The target is coenzyme PQQ synthesis protein D (PqqD), a small bacterial protein involved in making the cofactor pyrroloquinoline quinone. The site on it combines an exposed strand edge with the face of a neighbouring helix. The binder is a 117-residue nanobody, and residues are numbered sequentially along each chain, not by an antibody scheme. Every structure and binding outcome here comes from prediction, not from measurement.

Target sequence: MKLKDGLIYREEDSVIFDTEKGKLIELNESANEIIKRLNNKTKRQIIEELKCLYPDSLEEEIEKFFEEFISDARKEGIIYE

Starting binder: QVQLVESGGGLVQAGGSLRLSCAASGILVSKYVMAWYRQDPGKQRALVARITIGDILIYDDSVKGRFTISRDNAKNTVHLQMNSLKPEDTAVYYCNARDDDTGVEYWGQGTQVTVSS

The predicted pose of the binder on its target:
């Protein structure tokens, strides 16, 4: 899974700029944790790290959030594959 | 029948604020990609802000830092908070709901926003 080419990600602000389409994309905290790991981690690795960050959440809730976020991001052209 | 009804438009001075509301019936706003579009005379509708089912927020660059889209699932409404309004923001604003699976779209009637200098 990779961030679409041409997008500018600013981790510190939890935003992605799409300069080609002139759009600003705002990410919530958990979505930002996914995006910052996207280029160098597998799905499994990302889910395991999310479990460490959100220890009060059930693993199936984390997996569901991950899958829903990835689906939304792919449909919006933020990520590919 | 699906119905989207916008409200909260009107006349406001530059630098002022408005809050647009979109009341939905026949659908749940929590299950649709909700958006606000604007239309200038003779132009195609243009995206202003979108909120996805997973709460990704997408804004046109011209409104960044000034407009905020939000969804109230309990009231089945979507809002556009419009701050620091400029004369260039003058347009008819439309609420839009898109079925993420089928691509079918629903539109409201539009609400006029007029920003005077």
């Amino acid at each position: 899974m990779k961030l679409k080419d041409g997008l500018i990600y600013r981790e510190e602000d939890s935003v992605i700029f799409d300069t080609e389409k002139g759009k600003l994309i705002e990410l919530n905290e958990s979505a930002n944790e996914i995006i910052k790991r996207l280029n160098n981690k597998t799905k499994r690795q990302i889910i395991e790290e999310l479990k460490c960050l959100y220890p009060d959440s059930l693993e199936e809730e984390i997996e569901k959030f991950f899958e829903e976020f990835i689906s939304d991001a792919r449909k919006e052209g933020i990520i590919y594959e | 029948q699906v119905q989207l009804v916008e409200s909260g438009g009107g006349l406001v001075q530059a630098g002022g604020s408005l809050r647009l509301s979109c009341a939905a019936s026949g659908i749940l706003v929590s299950k649709y990609v909700m958006a606000w579009y604007r239309q200038d005379p003779g132009k195609q509708r243009a995206l202003v802000a979108r909120i996805t089912i997973g709460d990704i927020l997408i804004y046109d660059d011209s409104v960044k830092g000034r407009f905020t889209i939000s969804r109230d699932n309990a009231k089945n409404t979507v809002h556009l908070q419009m701050n620091s309004l400029k004369p260039e923001d003058t347009a008819v604003y439309y609420c839009n709901a898109r079925d993420d699976d089928t691509g079918v779209e629903y539109w409201g009637q539009g609400t006029q926003v007029t920003v005077s200098s």

At the start, the binder's CDR2 runs along target strand residues G22 to E26 and reaches the helix around F69, D72 and E76, while CDR3 approaches target K75 and E76. Each variant is compared with the reference, the best design so far. All swaps are in the binder.

Is Y59R expected to strengthen, weaken or preserve binding to the target?

Prediction: Weaken, by this estimate. In CDR2, Y59 pairs its backbone with target L24 and rests against L24 and E26. With arginine, the binder has no reliable placement. A flexible, charged side chain may be a poor substitute for a flat ring here, even with a glutamate nearby.

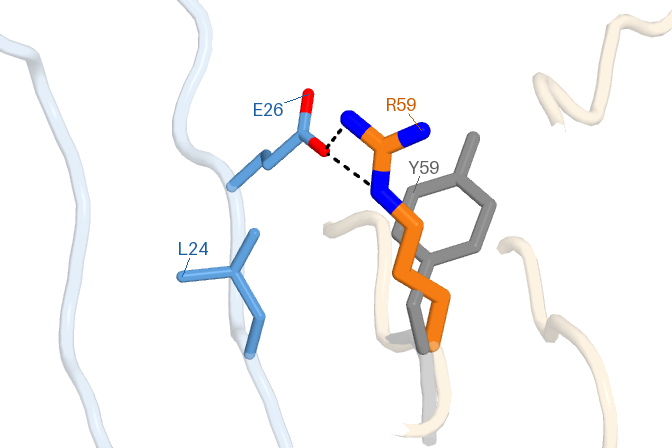
Y59R beside target L24 and E26, with the old side chain gray, the new one orange and the target's residues blue. Throughout, dashed lines are the polar contacts of just the one model drawn; the discussion ignores those that don't recur across predictions.

If the binder carried T52V, would its predicted binding get stronger?

Prediction: No, it would weaken sharply. T52 in CDR2 hydrogen-bonds to target D72 and lies against E76. Valine has nearly the same shape but no hydroxyl, and the variant finds no convincing pose. The likely cost is the lost bond, with a methyl group left facing an acidic surface.

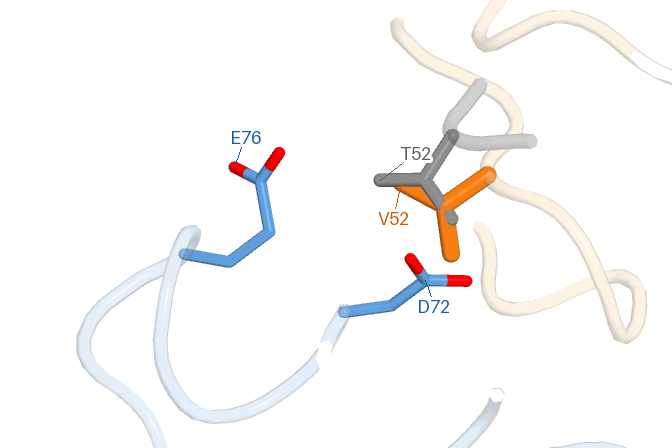
T52V with target D72 and E76.

Do G54H and I58L together make this a weaker binder in the model?

Prediction: Yes, weaker. Both lie in CDR2, where the G54 backbone hydrogen-bonds to target D72 and I58 sits among target K23, I25 and E76. Histidine adds bulk and leucine moves a branch point. Either could disturb the fit, but the new pose is too uncertain to tell.

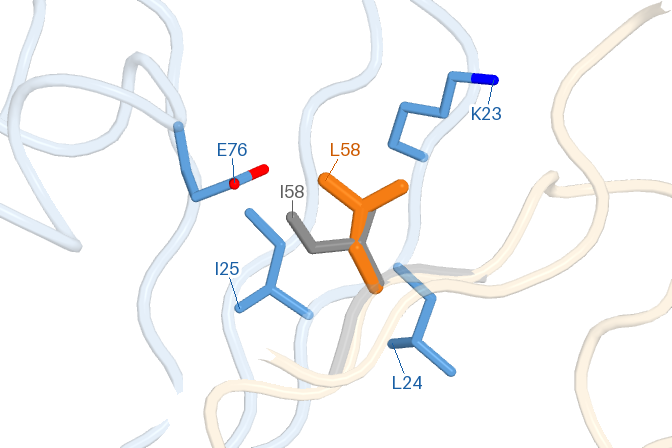
I58L with target K23, L24, I25 and E76.

What is the best estimate for G54R with I58T: stronger, weaker or preserved binding?

Prediction: Much weaker. No dependable complex emerges. Threonine offers less nonpolar surface than isoleucine to target I25 and K23, while a long arginine could disrupt the backbone bond from position 54 to target D72. The two effects cannot be separated.

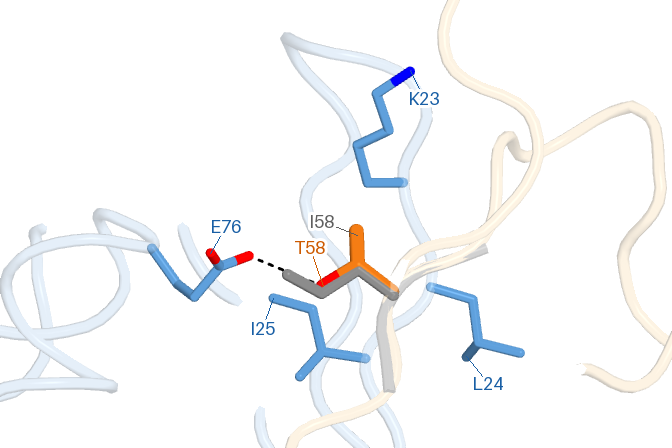
I58T with target K23, L24, I25 and E76.

With R50G and Y59F, would modelled binding get stronger?

Prediction: No, it would weaken greatly. R50 in CDR2 forms a salt bridge with target E76, which glycine cannot make. Phenylalanine keeps the ring that meets target L24 and E26 and drops only a hydroxyl. The pose becomes uncertain, and on chemical grounds the missing arginine is the likelier cause.

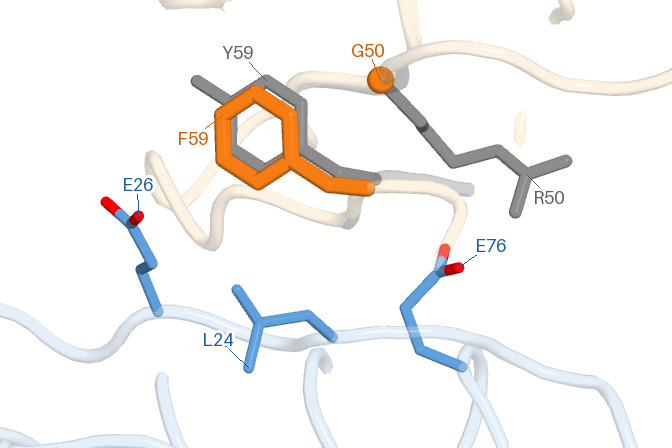
Y59F and R50G with target L24, E26 and E76.

Are I56T and L57Y expected to make this a weaker binder?

Prediction: Yes, far weaker. I56 in CDR2 nestles among target F69, D72, A73 and I78, a largely hydrophobic patch, and L57 pairs its backbone with target E26. The variant cannot be placed with confidence. A smaller, more polar threonine probably suits that patch poorly, though the bulky tyrosine may contribute.

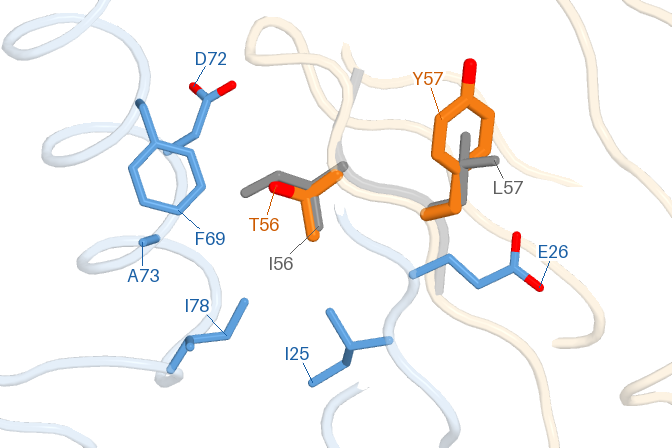
I56T and L57Y overlaid on the reference pose, with target I25, E26, F69, D72, A73 and I78.

Is D100S predicted to strengthen, weaken or preserve binding?

Prediction: Strengthen, by this estimate. D100 in CDR3 leans on target K75 and forms a salt bridge with it, but also sits near the negative charge of target D72. Neutral S100 instead makes a backbone hydrogen bond to K75. Relief from repulsion seems to outweigh the lost bridge. This variant becomes the reference, so D100S is carried forward.

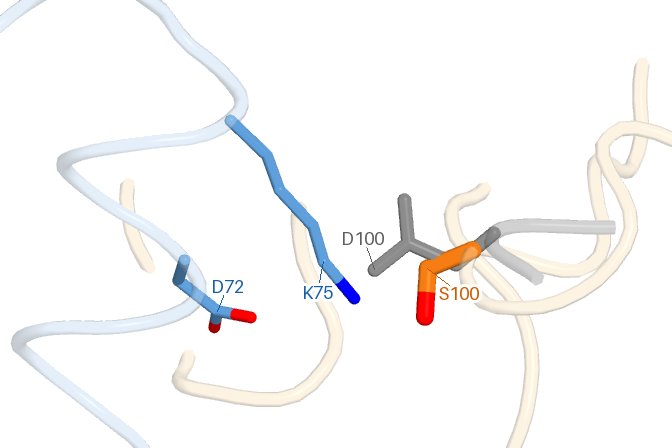
D100S with target D72 and K75.

If the binder carried L57V, would its computed binding get stronger?

Prediction: No, it would stay about the same. Valine keeps the backbone hydrogen bond to target E26, a contact that does not involve the side chain. Binder Y59 picks up packing against target L24, with no clear benefit. The swap is not kept.

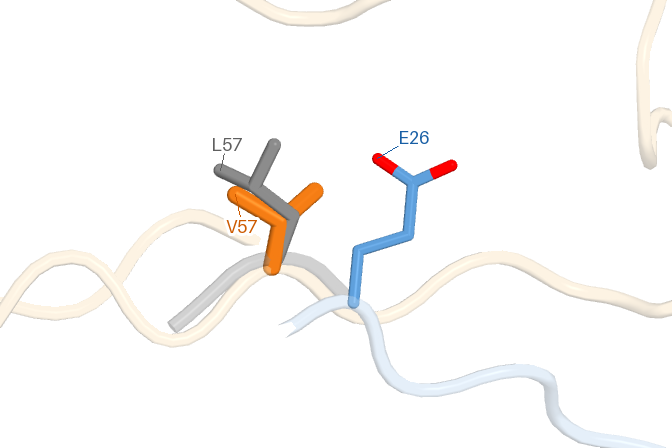
L57V with target E26.

Do V33P and Y59F weaken predicted binding?

Prediction: Yes, they weaken it. V33 in CDR1 only grazes target E76, and proline makes no consistent contact. F59 keeps tyrosine's backbone bond to target L24 and its contact with E26, while binder S100 gains contact with target K75. These small changes do not explain the loss. Proline might strain the binder's own backbone.

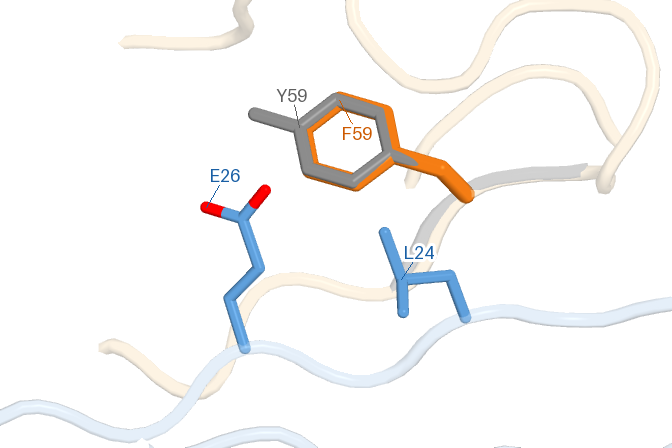
Y59F with target L24 and E26.

What is the best estimate for I56H: stronger, weaker or preserved binding?

Prediction: Much weaker. Isoleucine fits against target F69, A73 and I78, whereas histidine leaves the binder without a trustworthy pose. This swap comes alone, so the loss belongs to position 56. A flat, polar ring seems ill suited to a hollow that accepts a branched hydrocarbon.

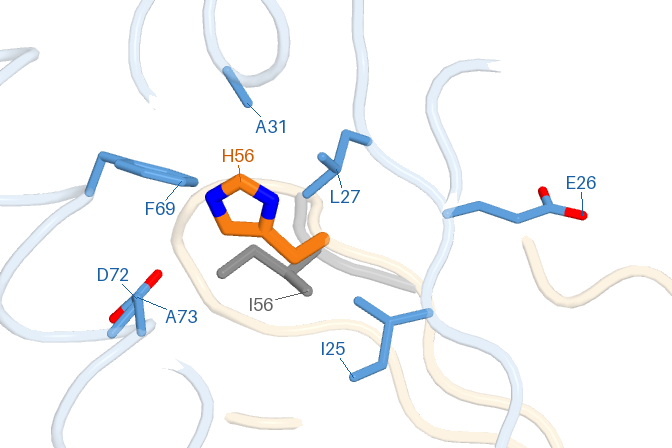
I56H overlaid on the reference pose, with target I25, E26, L27, A31, F69, D72 and A73.

With L57I and D101E, would modelled binding get stronger?

Prediction: No, it would hardly change. I57 retains the backbone bond to target E26. In CDR3, D101 forms a salt bridge with target K75, and the longer glutamate does the same. Both swaps conserve the existing chemistry, and neither is kept.

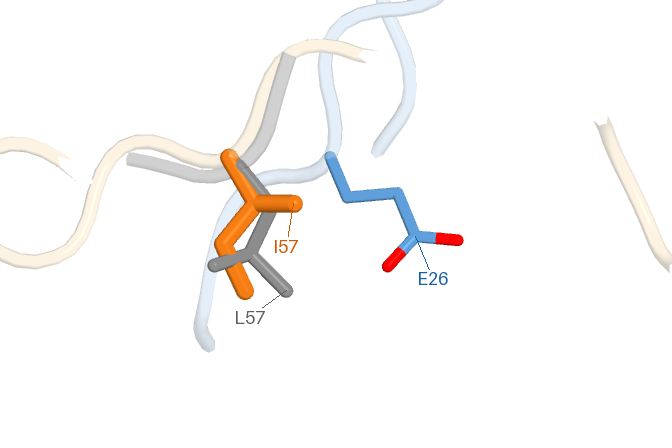
L57I with target E26.

Do I56N and I58R make this a weaker binder in the model?

Prediction: Yes, far weaker. The two isoleucines cover nonpolar surface stretching from target F69 and I78 to I25. With an amide and a positive charge in their place, no reliable arrangement appears. Burying polar groups there is probably costly, though neither swap is isolated.

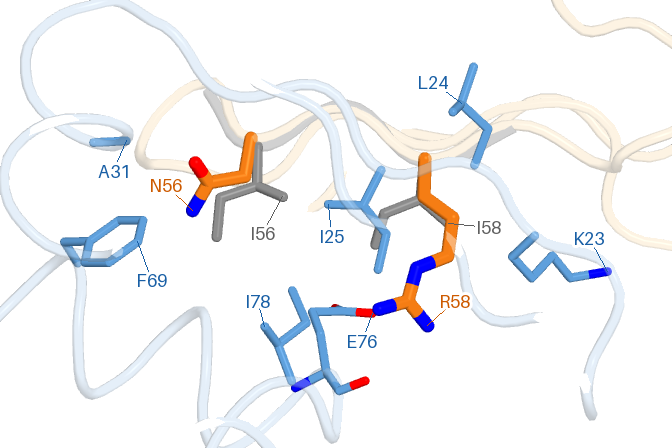
I56N and I58R overlaid on the reference pose, with target K23, L24, I25, A31, F69, E76 and I78.

Is D55N expected to strengthen, weaken or preserve binding?

Prediction: Preserve it, by this estimate. D55 in CDR2 only brushes target E26 and N28, and asparagine makes similarly faint contact with target D72. The charge of such a loosely engaged residue appears to matter little. The reference keeps D55.

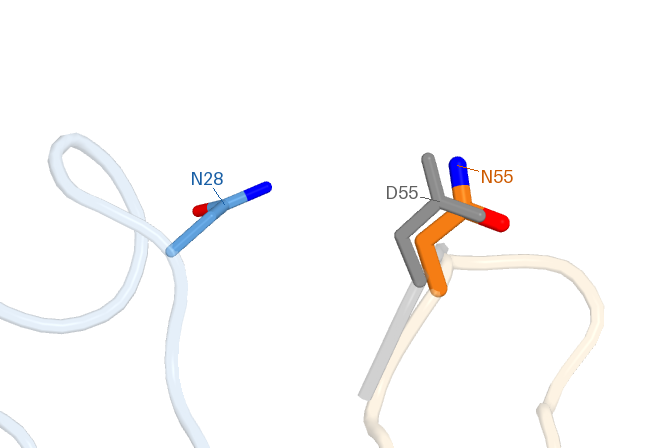
D55N with target N28.

If the binder carried G54M and L57K, would its predicted binding get stronger?

Prediction: Yes, much stronger. Glycine offers only a backbone bond to target D72, whereas methionine lies along the helix against F65, E68, F69 and D72. K57 keeps the backbone bond to target E26, and binder I56 loses its contact with D72. A flexible, nonpolar chain reaching the phenylalanines is the likeliest source of the gain, but lysine near acidic E26 may also help. Both swaps join D100S in the new reference.

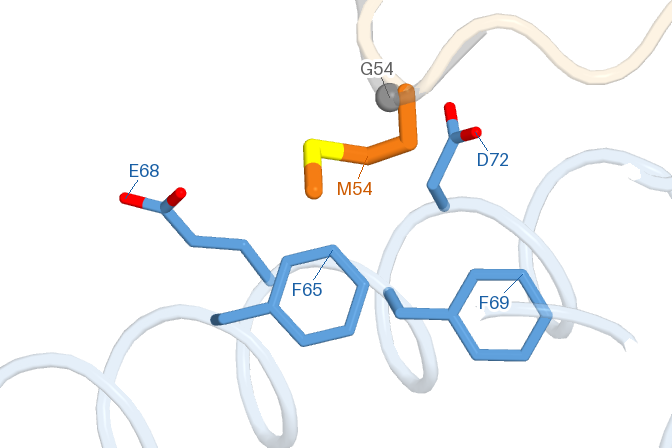
G54M with target F65, E68, F69 and D72.

Does Y59W weaken computed binding?

Prediction: Yes, it weakens it. Tryptophan keeps the backbone bond to target L24 and the contact with E26, and even adds packing against L24. The contacts therefore do not account for the loss. The larger ring may simply be harder to accommodate.

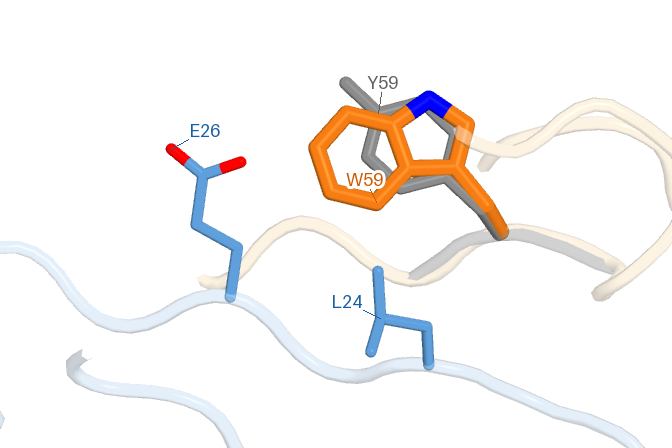
Y59W with target L24 and E26.

What is the best estimate for Y59F alone: stronger, weaker or preserved binding?

Prediction: Preserved. Phenylalanine makes the same contacts with target L24 and E26, so the hydroxyl looks dispensable. This points to R50G and V33P as the harmful swaps in the earlier pairs, although those variants come from different references. Y59 stays.

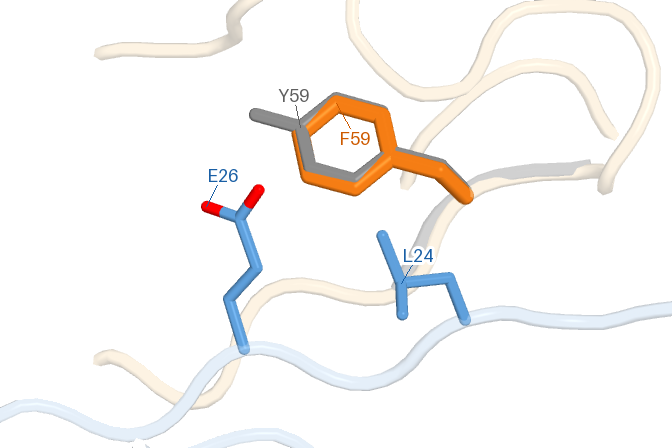
Y59F with target L24 and E26.

With D55T and D101E, would modelled binding get stronger?

Prediction: No, it would stay about the same. Threonine skims target E26 and N28 just as aspartate does, and E101 maintains the salt bridge with target K75. Both positions again seem tolerant of modest changes, and the reference is unchanged.

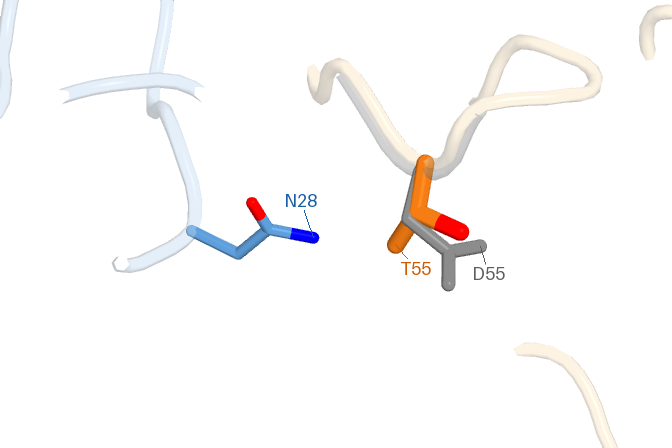
D55T with target N28.

Are R50H and M54N expected to make this a weaker binder?

Prediction: Yes, far weaker. H50 touches and hydrogen-bonds to target E76, but arginine's salt bridge is gone. N54 contacts target E68 and hydrogen-bonds to D72, yet no longer reaches F65 or F69. The new hydrogen bonds apparently cannot repay the lost charge pairing and hydrophobic contact, though each swap's share is unknown.

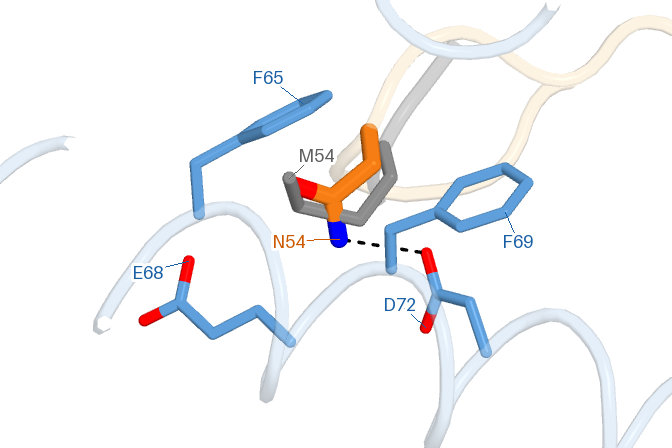
M54N with target F65, E68, F69 and D72.

Are M54H and D101E predicted to strengthen, weaken or preserve binding?

Prediction: Weaken, by this estimate. Histidine still meets target F65, E68 and F69, adds a hydrogen bond to E68, and trades packing on D72 for a backbone bond. E101 keeps its bridge to target K75, and binder Y59 gains packing against target L24. Since D101E is tolerated in other pairs, M54H is the likelier cause, perhaps because a polar ring matches the phenylalanines less well than methionine does.

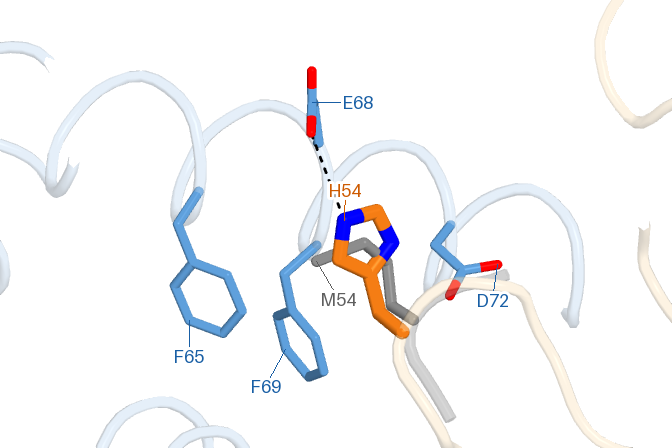
M54H with target F65, E68, F69 and D72.

The best design overall carries G54M, L57K and D100S. It is predicted to bind far better than the starting binder, and its interface is modelled with confidence.

Final binder: QVQLVESGGGLVQAGGSLRLSCAASGILVSKYVMAWYRQDPGKQRALVARITIMDIKIYDDSVKGRFTISRDNAKNTVHLQMNSLKPEDTAVYYCNARDSDTGVEYWGQGTQVTVSS

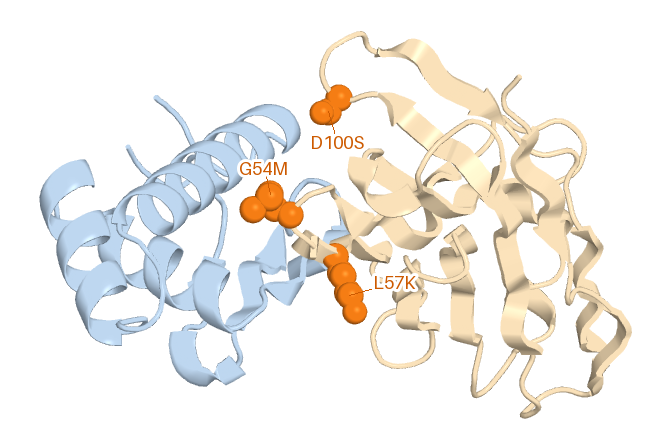
The whole final complex, with the target pale blue, the binder pale orange and the side chains changed by G54M, L57K and D100S as orange spheres.

The predictions favor a binder whose CDR2 pairs with the target's strand edge while laying nonpolar side chains across the helix and strand. Binder positions 57 and 59, with framework D61, make backbone bonds to target E26, L24 and G22, respectively. Position 57 accepts leucine, valine, isoleucine or lysine, while 59 does best with tyrosine or phenylalanine. The favored hydrophobic set is methionine at 54 against target F65 and F69, isoleucine at 56 against F69, A73 and I78, and isoleucine at 58 against K23 and I25. The evidence for 54 and 58 comes only from paired swaps.

Around that core, the favored design matches the target's charges. Binder R50 pairs with target E76, the T52 hydroxyl suits target D72, and either acidic residue at 101 pairs with target K75. Framework D60 and K64 meet target K23 and L24, respectively, but are untested, and position 55 allows some freedom. The predictions argue against polar replacements at 54, 56 and 58, loss of the arginine at 50 or the hydroxyl at 52, arginine or tryptophan at 59, probably proline at 33, and a negative charge at 100 beside target D72.